# Mutating a nanobody against a DUF7674 protein

The target, a DUF7674 domain-containing protein from Gemmatimonas aurantiaca: MLTTAEVMSKLQSIAPGFGEYWNDPENLFRADDGSFTFHGMFVEFSHYVREEFELLDEATRVQLFQFAEECAAHRQRSDTELSNAVYTCFIENLTNEPISAQIRSYLGPKSLALFDAWDNPAGPDAA

The starting nanobody: QVQLQESGGGLVQAGGSLRLSCAASGRNIGGLIAGWFRQAPGKEREFVAAIPWIDASTKYVDSVKGRFTISRDNSKNTVYLEMNSLKPEDTAVYYCGAVDIGGGRITKPSNVEYWGQGTQVTVSS

Structure prediction before any mutation:
Amino acid sequence: MLTTAEVMSKLQSIAPGFGEYWNDPENLFRADDGSFTFHGMFVEFSHYVREEFELLDEATRVQLFQFAEECAAHRQRSDTELSNAVYTCFIENLTNEPISAQIRSYLGPKSLALFDAWDNPAGPDAA
Amino acid sequence: QVQLQESGGGLVQAGGSLRLSCAASGRNIGGLIAGWFRQAPGKEREFVAAIPWIDASTKYVDSVKGRFTISRDNSKNTVYLEMNSLKPEDTAVYYCGAVDIGGGRITKPSNVEYWGQGTQVTVSS
């Protein structure tokens, strides 16, 4: 079972520039006492990716979406909060953006299924 | 679209308390981060506190930490600002604002997509 600290450490290892976003004093998703949730972590990471994707090298793009797929695919009973955070706070937040078409090719199968359901103006129920 | 309506402002003596409410209506409210902002006479609108609808994470400007508490009631689509130990410096028009979750920093008023009309808070000495 992965902890919030372990996932944060992995995200910053894959994408060191995320540390600057995460430690920004204006980052809402790190509480004043330093605490955070999976949901808040992935909202902030989605913001980082939306802003920085075009500047990331290929290895970083591949690794971060592979790690997201691993987190989304994590089906242990105790880890549904992690997979929900990836779906609702990361993958969904990357749909319907100018970079969405570029991102699509990096998504693993679980992420892609969710992404394709949400990447349209009318939402998942329209198709 | 989303509409925001503030209430609960008024006149209070220094050291007193007020509770502001921001009722939200419209589509997709759960995908928003809500915030409170204030604008004192002759000053620019500044961030006070924020909370997303889907998480308990909160953020405060340093000058209100320990005195103000932001909270929400999802069953009423309402965000609250409990203001305690009020000071004359807290006098301002208070606005509710919202931005899409995963959008720009709500701490910057220029990123805010939806604004309420504002409610006056006056703290007398």

The site combined a target loop running from Asp24 through Leu28 and Phe29 with a helical surface carrying Val43, Glu44, His47 and Arg50. The nanobody's CDR1 and CDR2 met the loop's hydrophobic pair, while CDR3 reached both the loop and the helix. Residues are numbered sequentially along each chain, not by an antibody scheme. Every structure and binding outcome here was computed, not measured.

Each step mutated the working design, meaning the best nanobody so far, and was judged against it.

Step 1. R105M replaced a CDR3 arginine that formed salt bridges with the target's Asp24 and Glu44, hydrogen-bonded to its Tyr21 backbone and lay against its Glu26 and Asn27. The change was predicted to hurt binding and was dropped. The variant had no reliable docked position. Methionine is long but uncharged, and the starting design may have depended on those charge pairs.

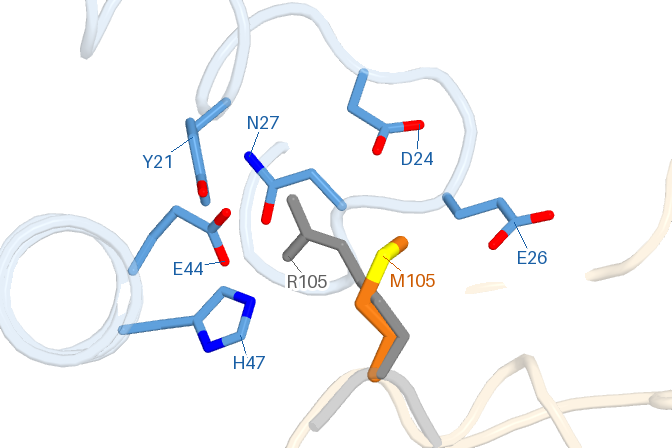
R105M laid onto the earlier design's pose near target Asp24, Glu26 and Glu44, with the old side chain gray, the new one orange and target residues blue. Throughout, dashed lines are the polar contacts of just the one model drawn; the text counts only contacts that most of the models share.

Step 2. G103Y put a large ring on a CDR3 glycine whose backbone hydrogen-bonded to the target's His47. As far as predicted binding went, it was neutral, and glycine stayed. The variant's placement was uncertain, so this was only weak evidence that tyrosine fit.

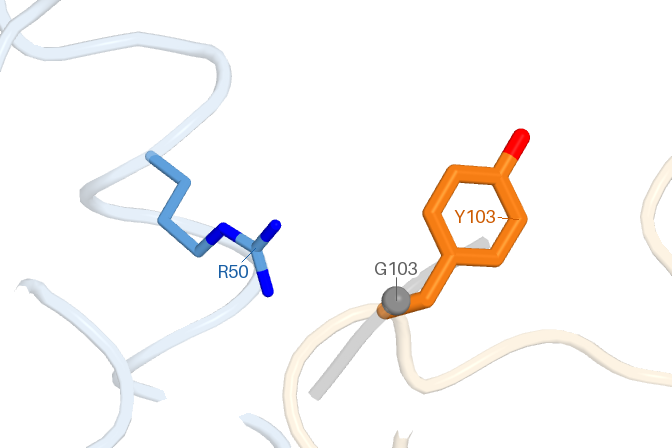
G103Y with target Arg50.

Step 3. R105H again changed the arginine paired with the target's Asp24 and Glu44. The nanobody was expected to hold on more loosely than the working design, and the mutation was discarded. No dependable pose emerged. Histidine is shorter and mostly uncharged at neutral pH, so it probably could not replace the salt bridges in this background.

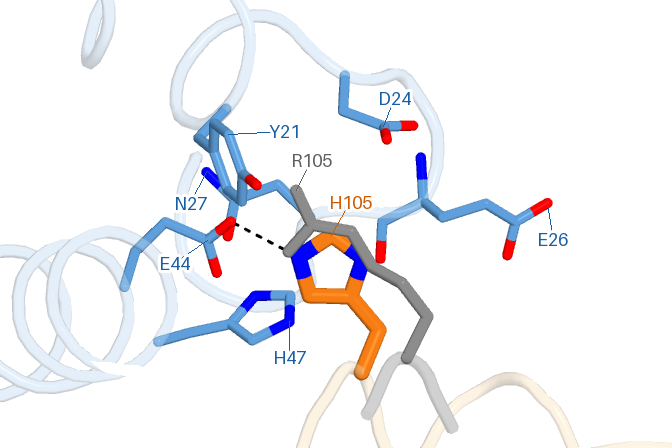
R105H with target Tyr21, Asp24, Glu26 and Glu44.

Step 4. T58D altered a CDR2 threonine that only grazed the target's Leu28. Modelled binding was worse, so threonine remained. The complex could not be placed with confidence, and so faint an original contact did not explain the loss.

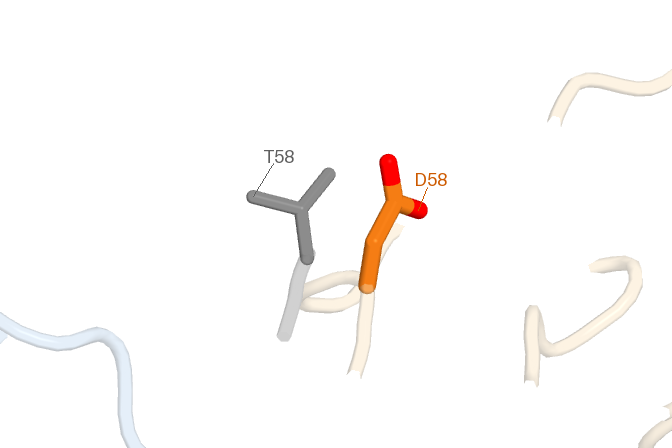
T58D, with no target residue close enough to be drawn.

Step 5. S57Y/G102N changed a CDR2 serine that brushed the target's Leu28 and Phe29, and a CDR3 glycine whose backbone hydrogen-bonded to the target's Arg50. The pair was predicted to weaken binding and was set aside. Its docking was unresolved. Tyrosine may have crowded the target loop, but either mutation could have been responsible.

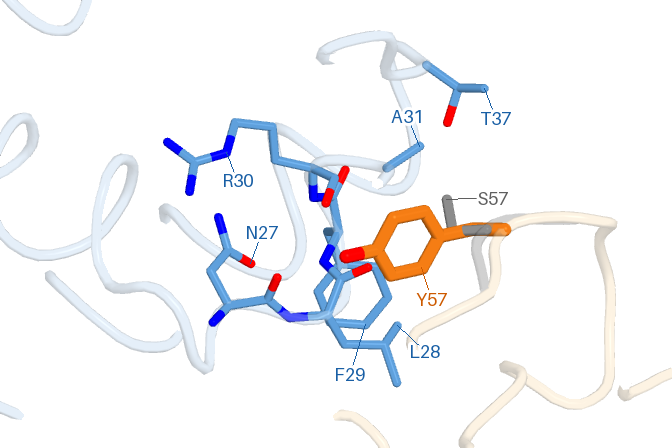
S57Y laid onto the earlier design's pose near target Leu28, Phe29 and Thr37.

Step 6. A50K/R105H combined a change to the CDR2 alanine resting on the target's Leu28 with removal of the arginine that bridged to its Asp24 and Glu44. For predicted binding, the combination was detrimental, and it was not kept. It yielded no trustworthy pose. R105H had already fared worse alone, so the lysine's own effect remained unknown.

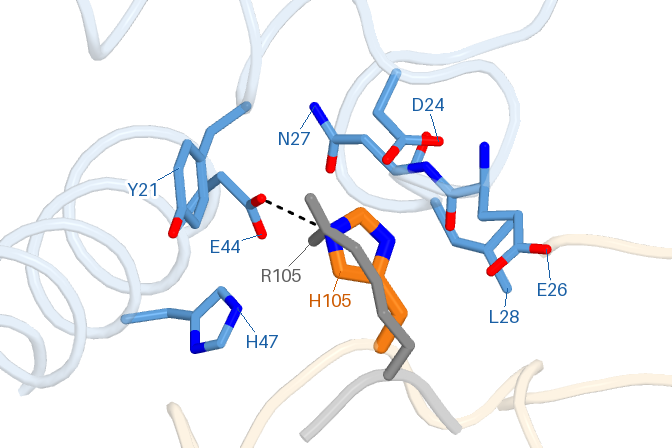
R105H with target Asp24, Glu26, Leu28 and Glu44.

Step 7. P52R/K59W changed two CDR2 residues. The proline sat against the target's Leu28 and Phe29, while the lysine touched target Leu28, hydrogen-bonded to the Pro25 backbone and formed a salt bridge with Asp32. The computed grip was looser, and both mutations were dropped. The variant's position was unclear. A bulky charge beside hydrophobic residues and the loss of lysine's polar contacts were both plausible causes.

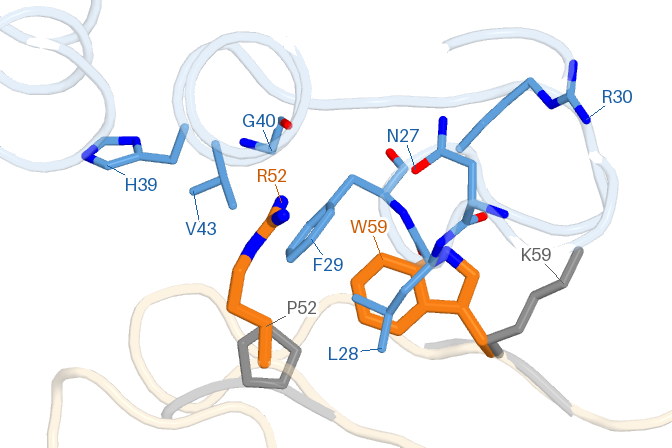
P52R/K59W laid onto the earlier design's pose near target Leu28, Phe29, His39 and Val43.

Step 8. D100Y/I106D replaced two CDR3 residues, an aspartate in marginal contact with the target's Arg50 and an isoleucine with no consistent target contact. Predicted binding was worse, and the working design stood. No convincing pose was found. The sparse original contacts offered little explanation, though either mutation might have disturbed the shape of CDR3.

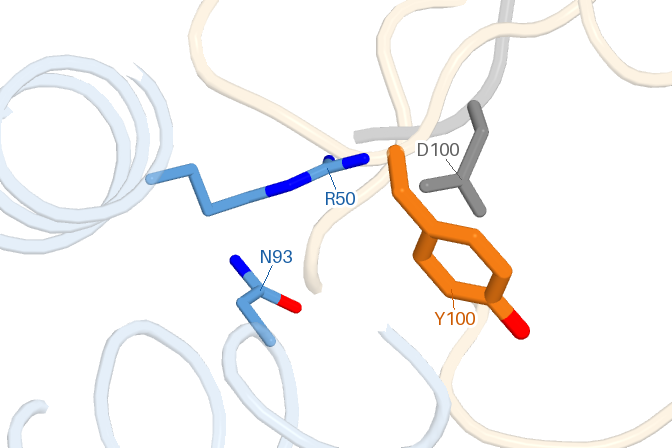
D100Y with target Arg50 and Asn93.

Step 9. K59N changed only the CDR2 lysine that reached the target's Pro25, Leu28 and Asp32. It was predicted to hurt binding, so lysine was retained. Docking was again uncertain. Asparagine is short and neutral, suggesting that this spot needed lysine's reach, its charge or both.

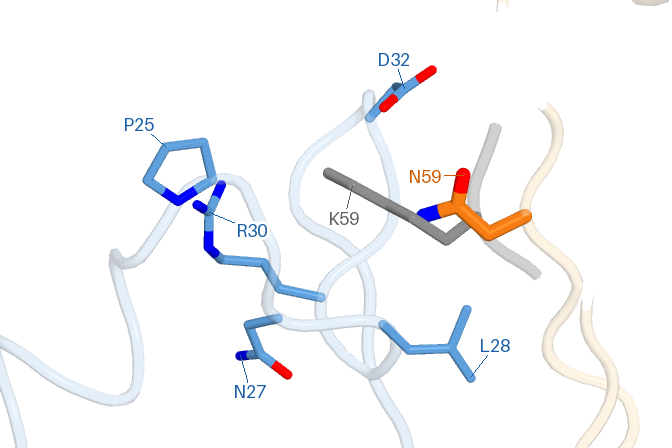
K59N with target Pro25, Leu28 and Asp32.

Step 10. D100N/G102Q placed amides at two CDR3 positions by the target's Arg50, which the aspartate skimmed and the glycine bound through its backbone. The pair was computed to be detrimental to binding and went no further. It gave no reliable pose. Losing a negative charge near that arginine may have mattered, but the mutations were not tested separately.

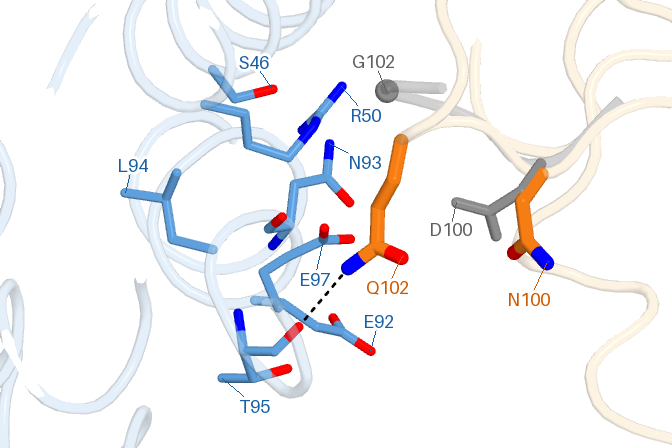
D100N/G102Q with target Arg50, Asn93, Thr95 and Glu97.

Step 11. I101M swapped the CDR3 isoleucine lying against the target's Val43 for methionine. The nanobody was predicted to hold on more tightly, and this became the working design. Methionine touched the same valine, so no new partner explained the gain. Its flexible, unbranched side chain may simply have fit the helix better.

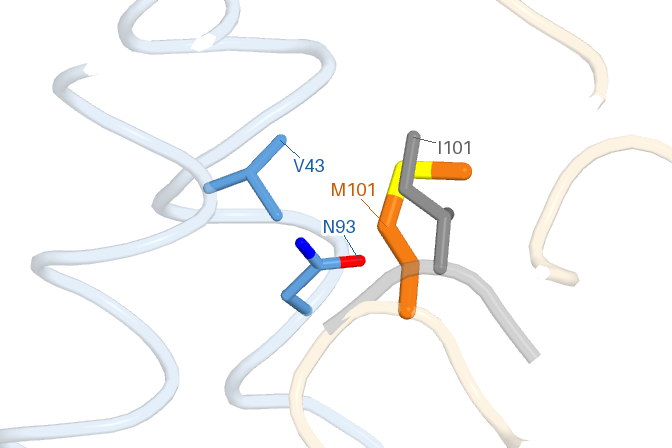
I101M with target Val43 and Asn93.

Step 12. S57G removed the side chain of the CDR2 serine, which by now rested on the target's Leu28. Modelled binding was essentially unaffected, and serine stayed. Glycine only grazed that leucine, but the nanobody's Ala56 gained contact with target Phe29, and its Thr107 with target Glu26. These gains may have offset the small loss.

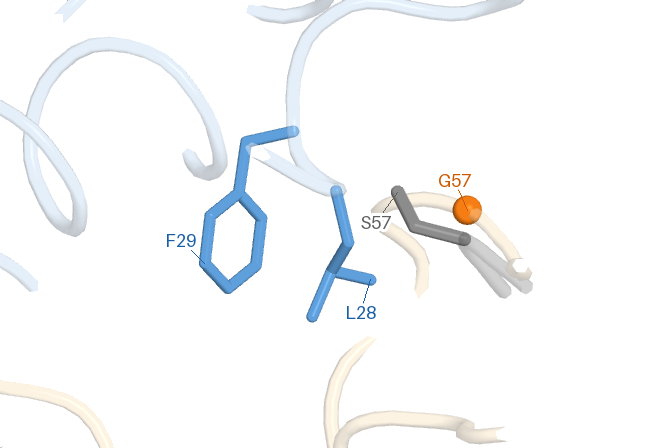
S57G with target Leu28 and Phe29.

Step 13. P52A replaced the CDR2 proline that sat against the target's Leu28 and Phe29. The change was predicted to help binding greatly and was carried forward with I101M. Alanine kept only the Phe29 contact, but its neighbors gained: the nanobody's Asp55 and Ser57 settled against target Phe29, and its Ile54 against target Cys89. An unfavorable approach between nanobody Asp100 and target Glu97, both negative, also disappeared. Removing the rigid proline ring probably let CDR2 seat more snugly.

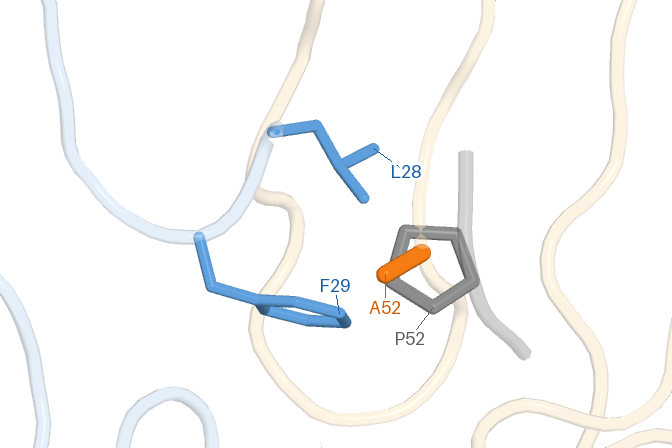
P52A with target Leu28 and Phe29.

Step 14. G31R/G102K put positive charges in place of a CDR1 glycine with no lasting target contact and the CDR3 glycine whose backbone bonded to the target's Arg50. For predicted binding, the pair was beneficial, and both joined the working design. The new Arg31 formed a salt bridge with target Glu92 and a hydrogen bond to target Asn93. The new Lys102 kept the backbone bond, lay along the target's Arg50 and Asn93, hydrogen-bonded to its Thr95 backbone and paired with its Glu97. The nanobody's Asp55 gained contacts with target Thr37 and the Gly40 backbone, while its Asp100 lost a salt bridge it had formed with target Arg50. Reaching the two glutamates probably drove the gain, which would fit the poorer results of variants with neutral amides at 102, although neither mutation was isolated.

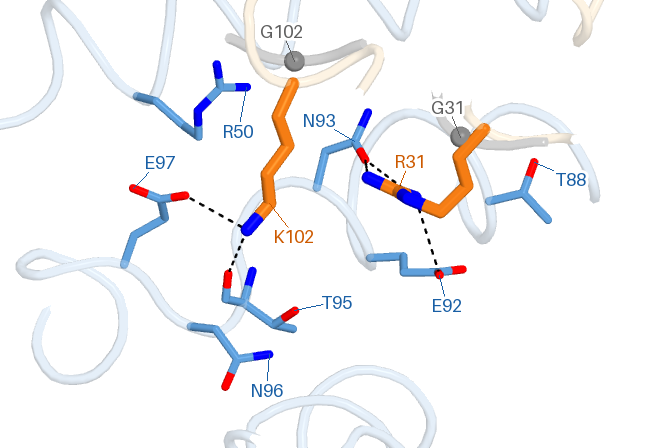
G31R/G102K with target Arg50, Glu92, Asn93, Thr95 and Glu97.

Step 15. T58Y/M101Y replaced the CDR2 threonine at the fringe of the target's Leu28 and the CDR3 methionine on its Val43. The expected grip was about as tight as the working design's, and the pair was not adopted. Tyr58 remained peripheral. Tyr101 touched the target's Val43, Cys89 and Asn93 and hydrogen-bonded to its Thr88 backbone, while the nanobody's Lys102 added packing against target Glu97. However, nanobody Ile54 lost target Cys89, and nanobody Asp55 lost its bond to target Gly40. The gains in CDR3 seem to have been cancelled by losses in CDR2.

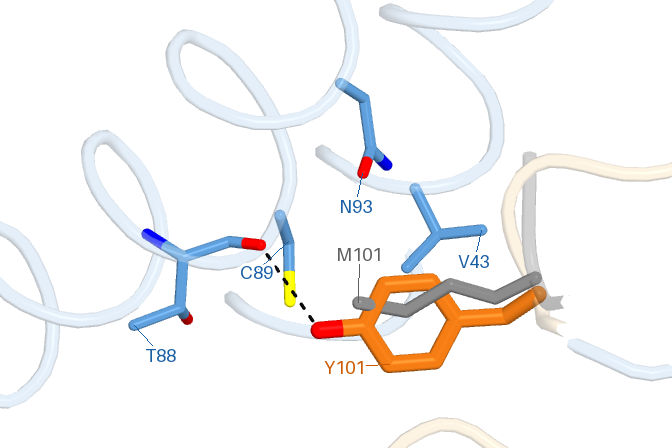
M101Y with target Val43, Thr88, Cys89 and Asn93.

Step 16. R105T shortened the CDR3 arginine, which still formed salt bridges with the target's Asp24 and Glu44 and lay against its Glu26 and Asn27. Predicted binding was about the same, and arginine was kept. Threonine made only a glancing contact with target Glu26, so the contacts did not explain the tolerance. Perhaps the anchors gained since steps 1 and 3 had made the salt bridges dispensable, though threonine was never tried in the starting design.

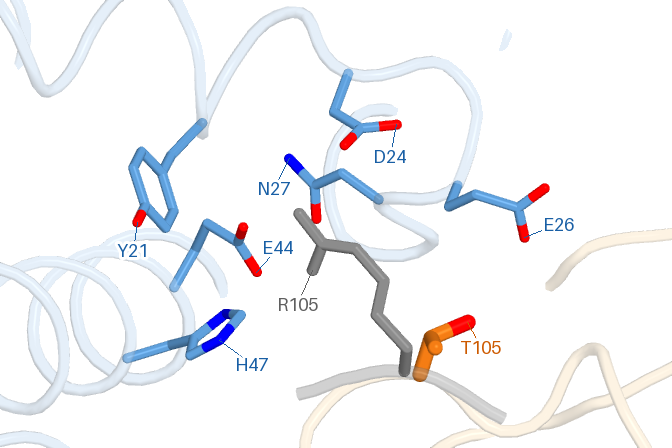
R105T with target Asp24, Glu26, Asn27 and Glu44.

The best design was the one from step 14, carrying G31R/P52A/I101M/G102K, and it was predicted to bind far better than the start, with a confidently modelled interface.

Its sequence: QVQLQESGGGLVQAGGSLRLSCAASGRNIGRLIAGWFRQAPGKEREFVAAIAWIDASTKYVDSVKGRFTISRDNSKNTVYLEMNSLKPEDTAVYYCGAVDMKGGRITKPSNVEYWGQGTQVTVSS

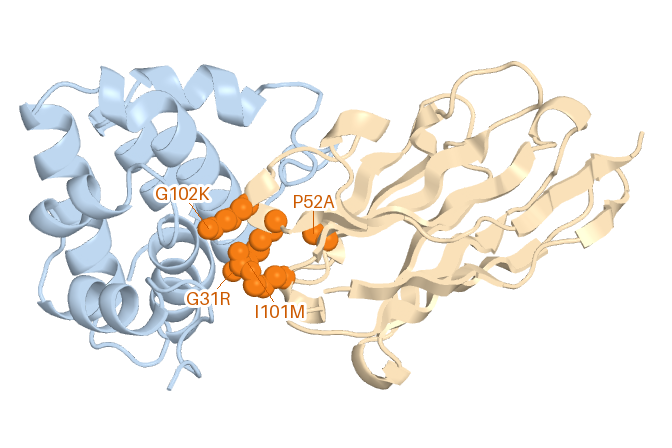
The whole final complex, with the target pale blue, the nanobody pale orange and the side chains that differ from the start as orange spheres.

The predictions favored a snug cover over the target's Leu28 and Phe29, supplied by the nanobody's Ile33, Ser57 and a small alanine at 52. Nearby, nanobody Ile54 lay against target His39 and Cys89, and nanobody Asp55 hydrogen-bonded to target Thr37 and Gly40. The target's Val43 suited a flexible hydrophobic partner at 101, where methionine beat isoleucine and a variant with tyrosine brought no net gain.

Around that core, the predictions favored long, positive side chains facing the target's acids: Arg31 for Glu92, Lys102 for Glu97, and Arg105 for Asp24 and Glu44, although the last appeared replaceable in the improved design. The nanobody's Lys59 held the target's Pro25 backbone, while framework Lys65 ended up paired with target Asp32 and CDR3 Thr107 bonded to target Glu26. The choices to avoid, on these predictions, were proline at 52, aspartate at 58, a short neutral residue at 59, and giving up the charge at 105 before the rest of the interface was well anchored.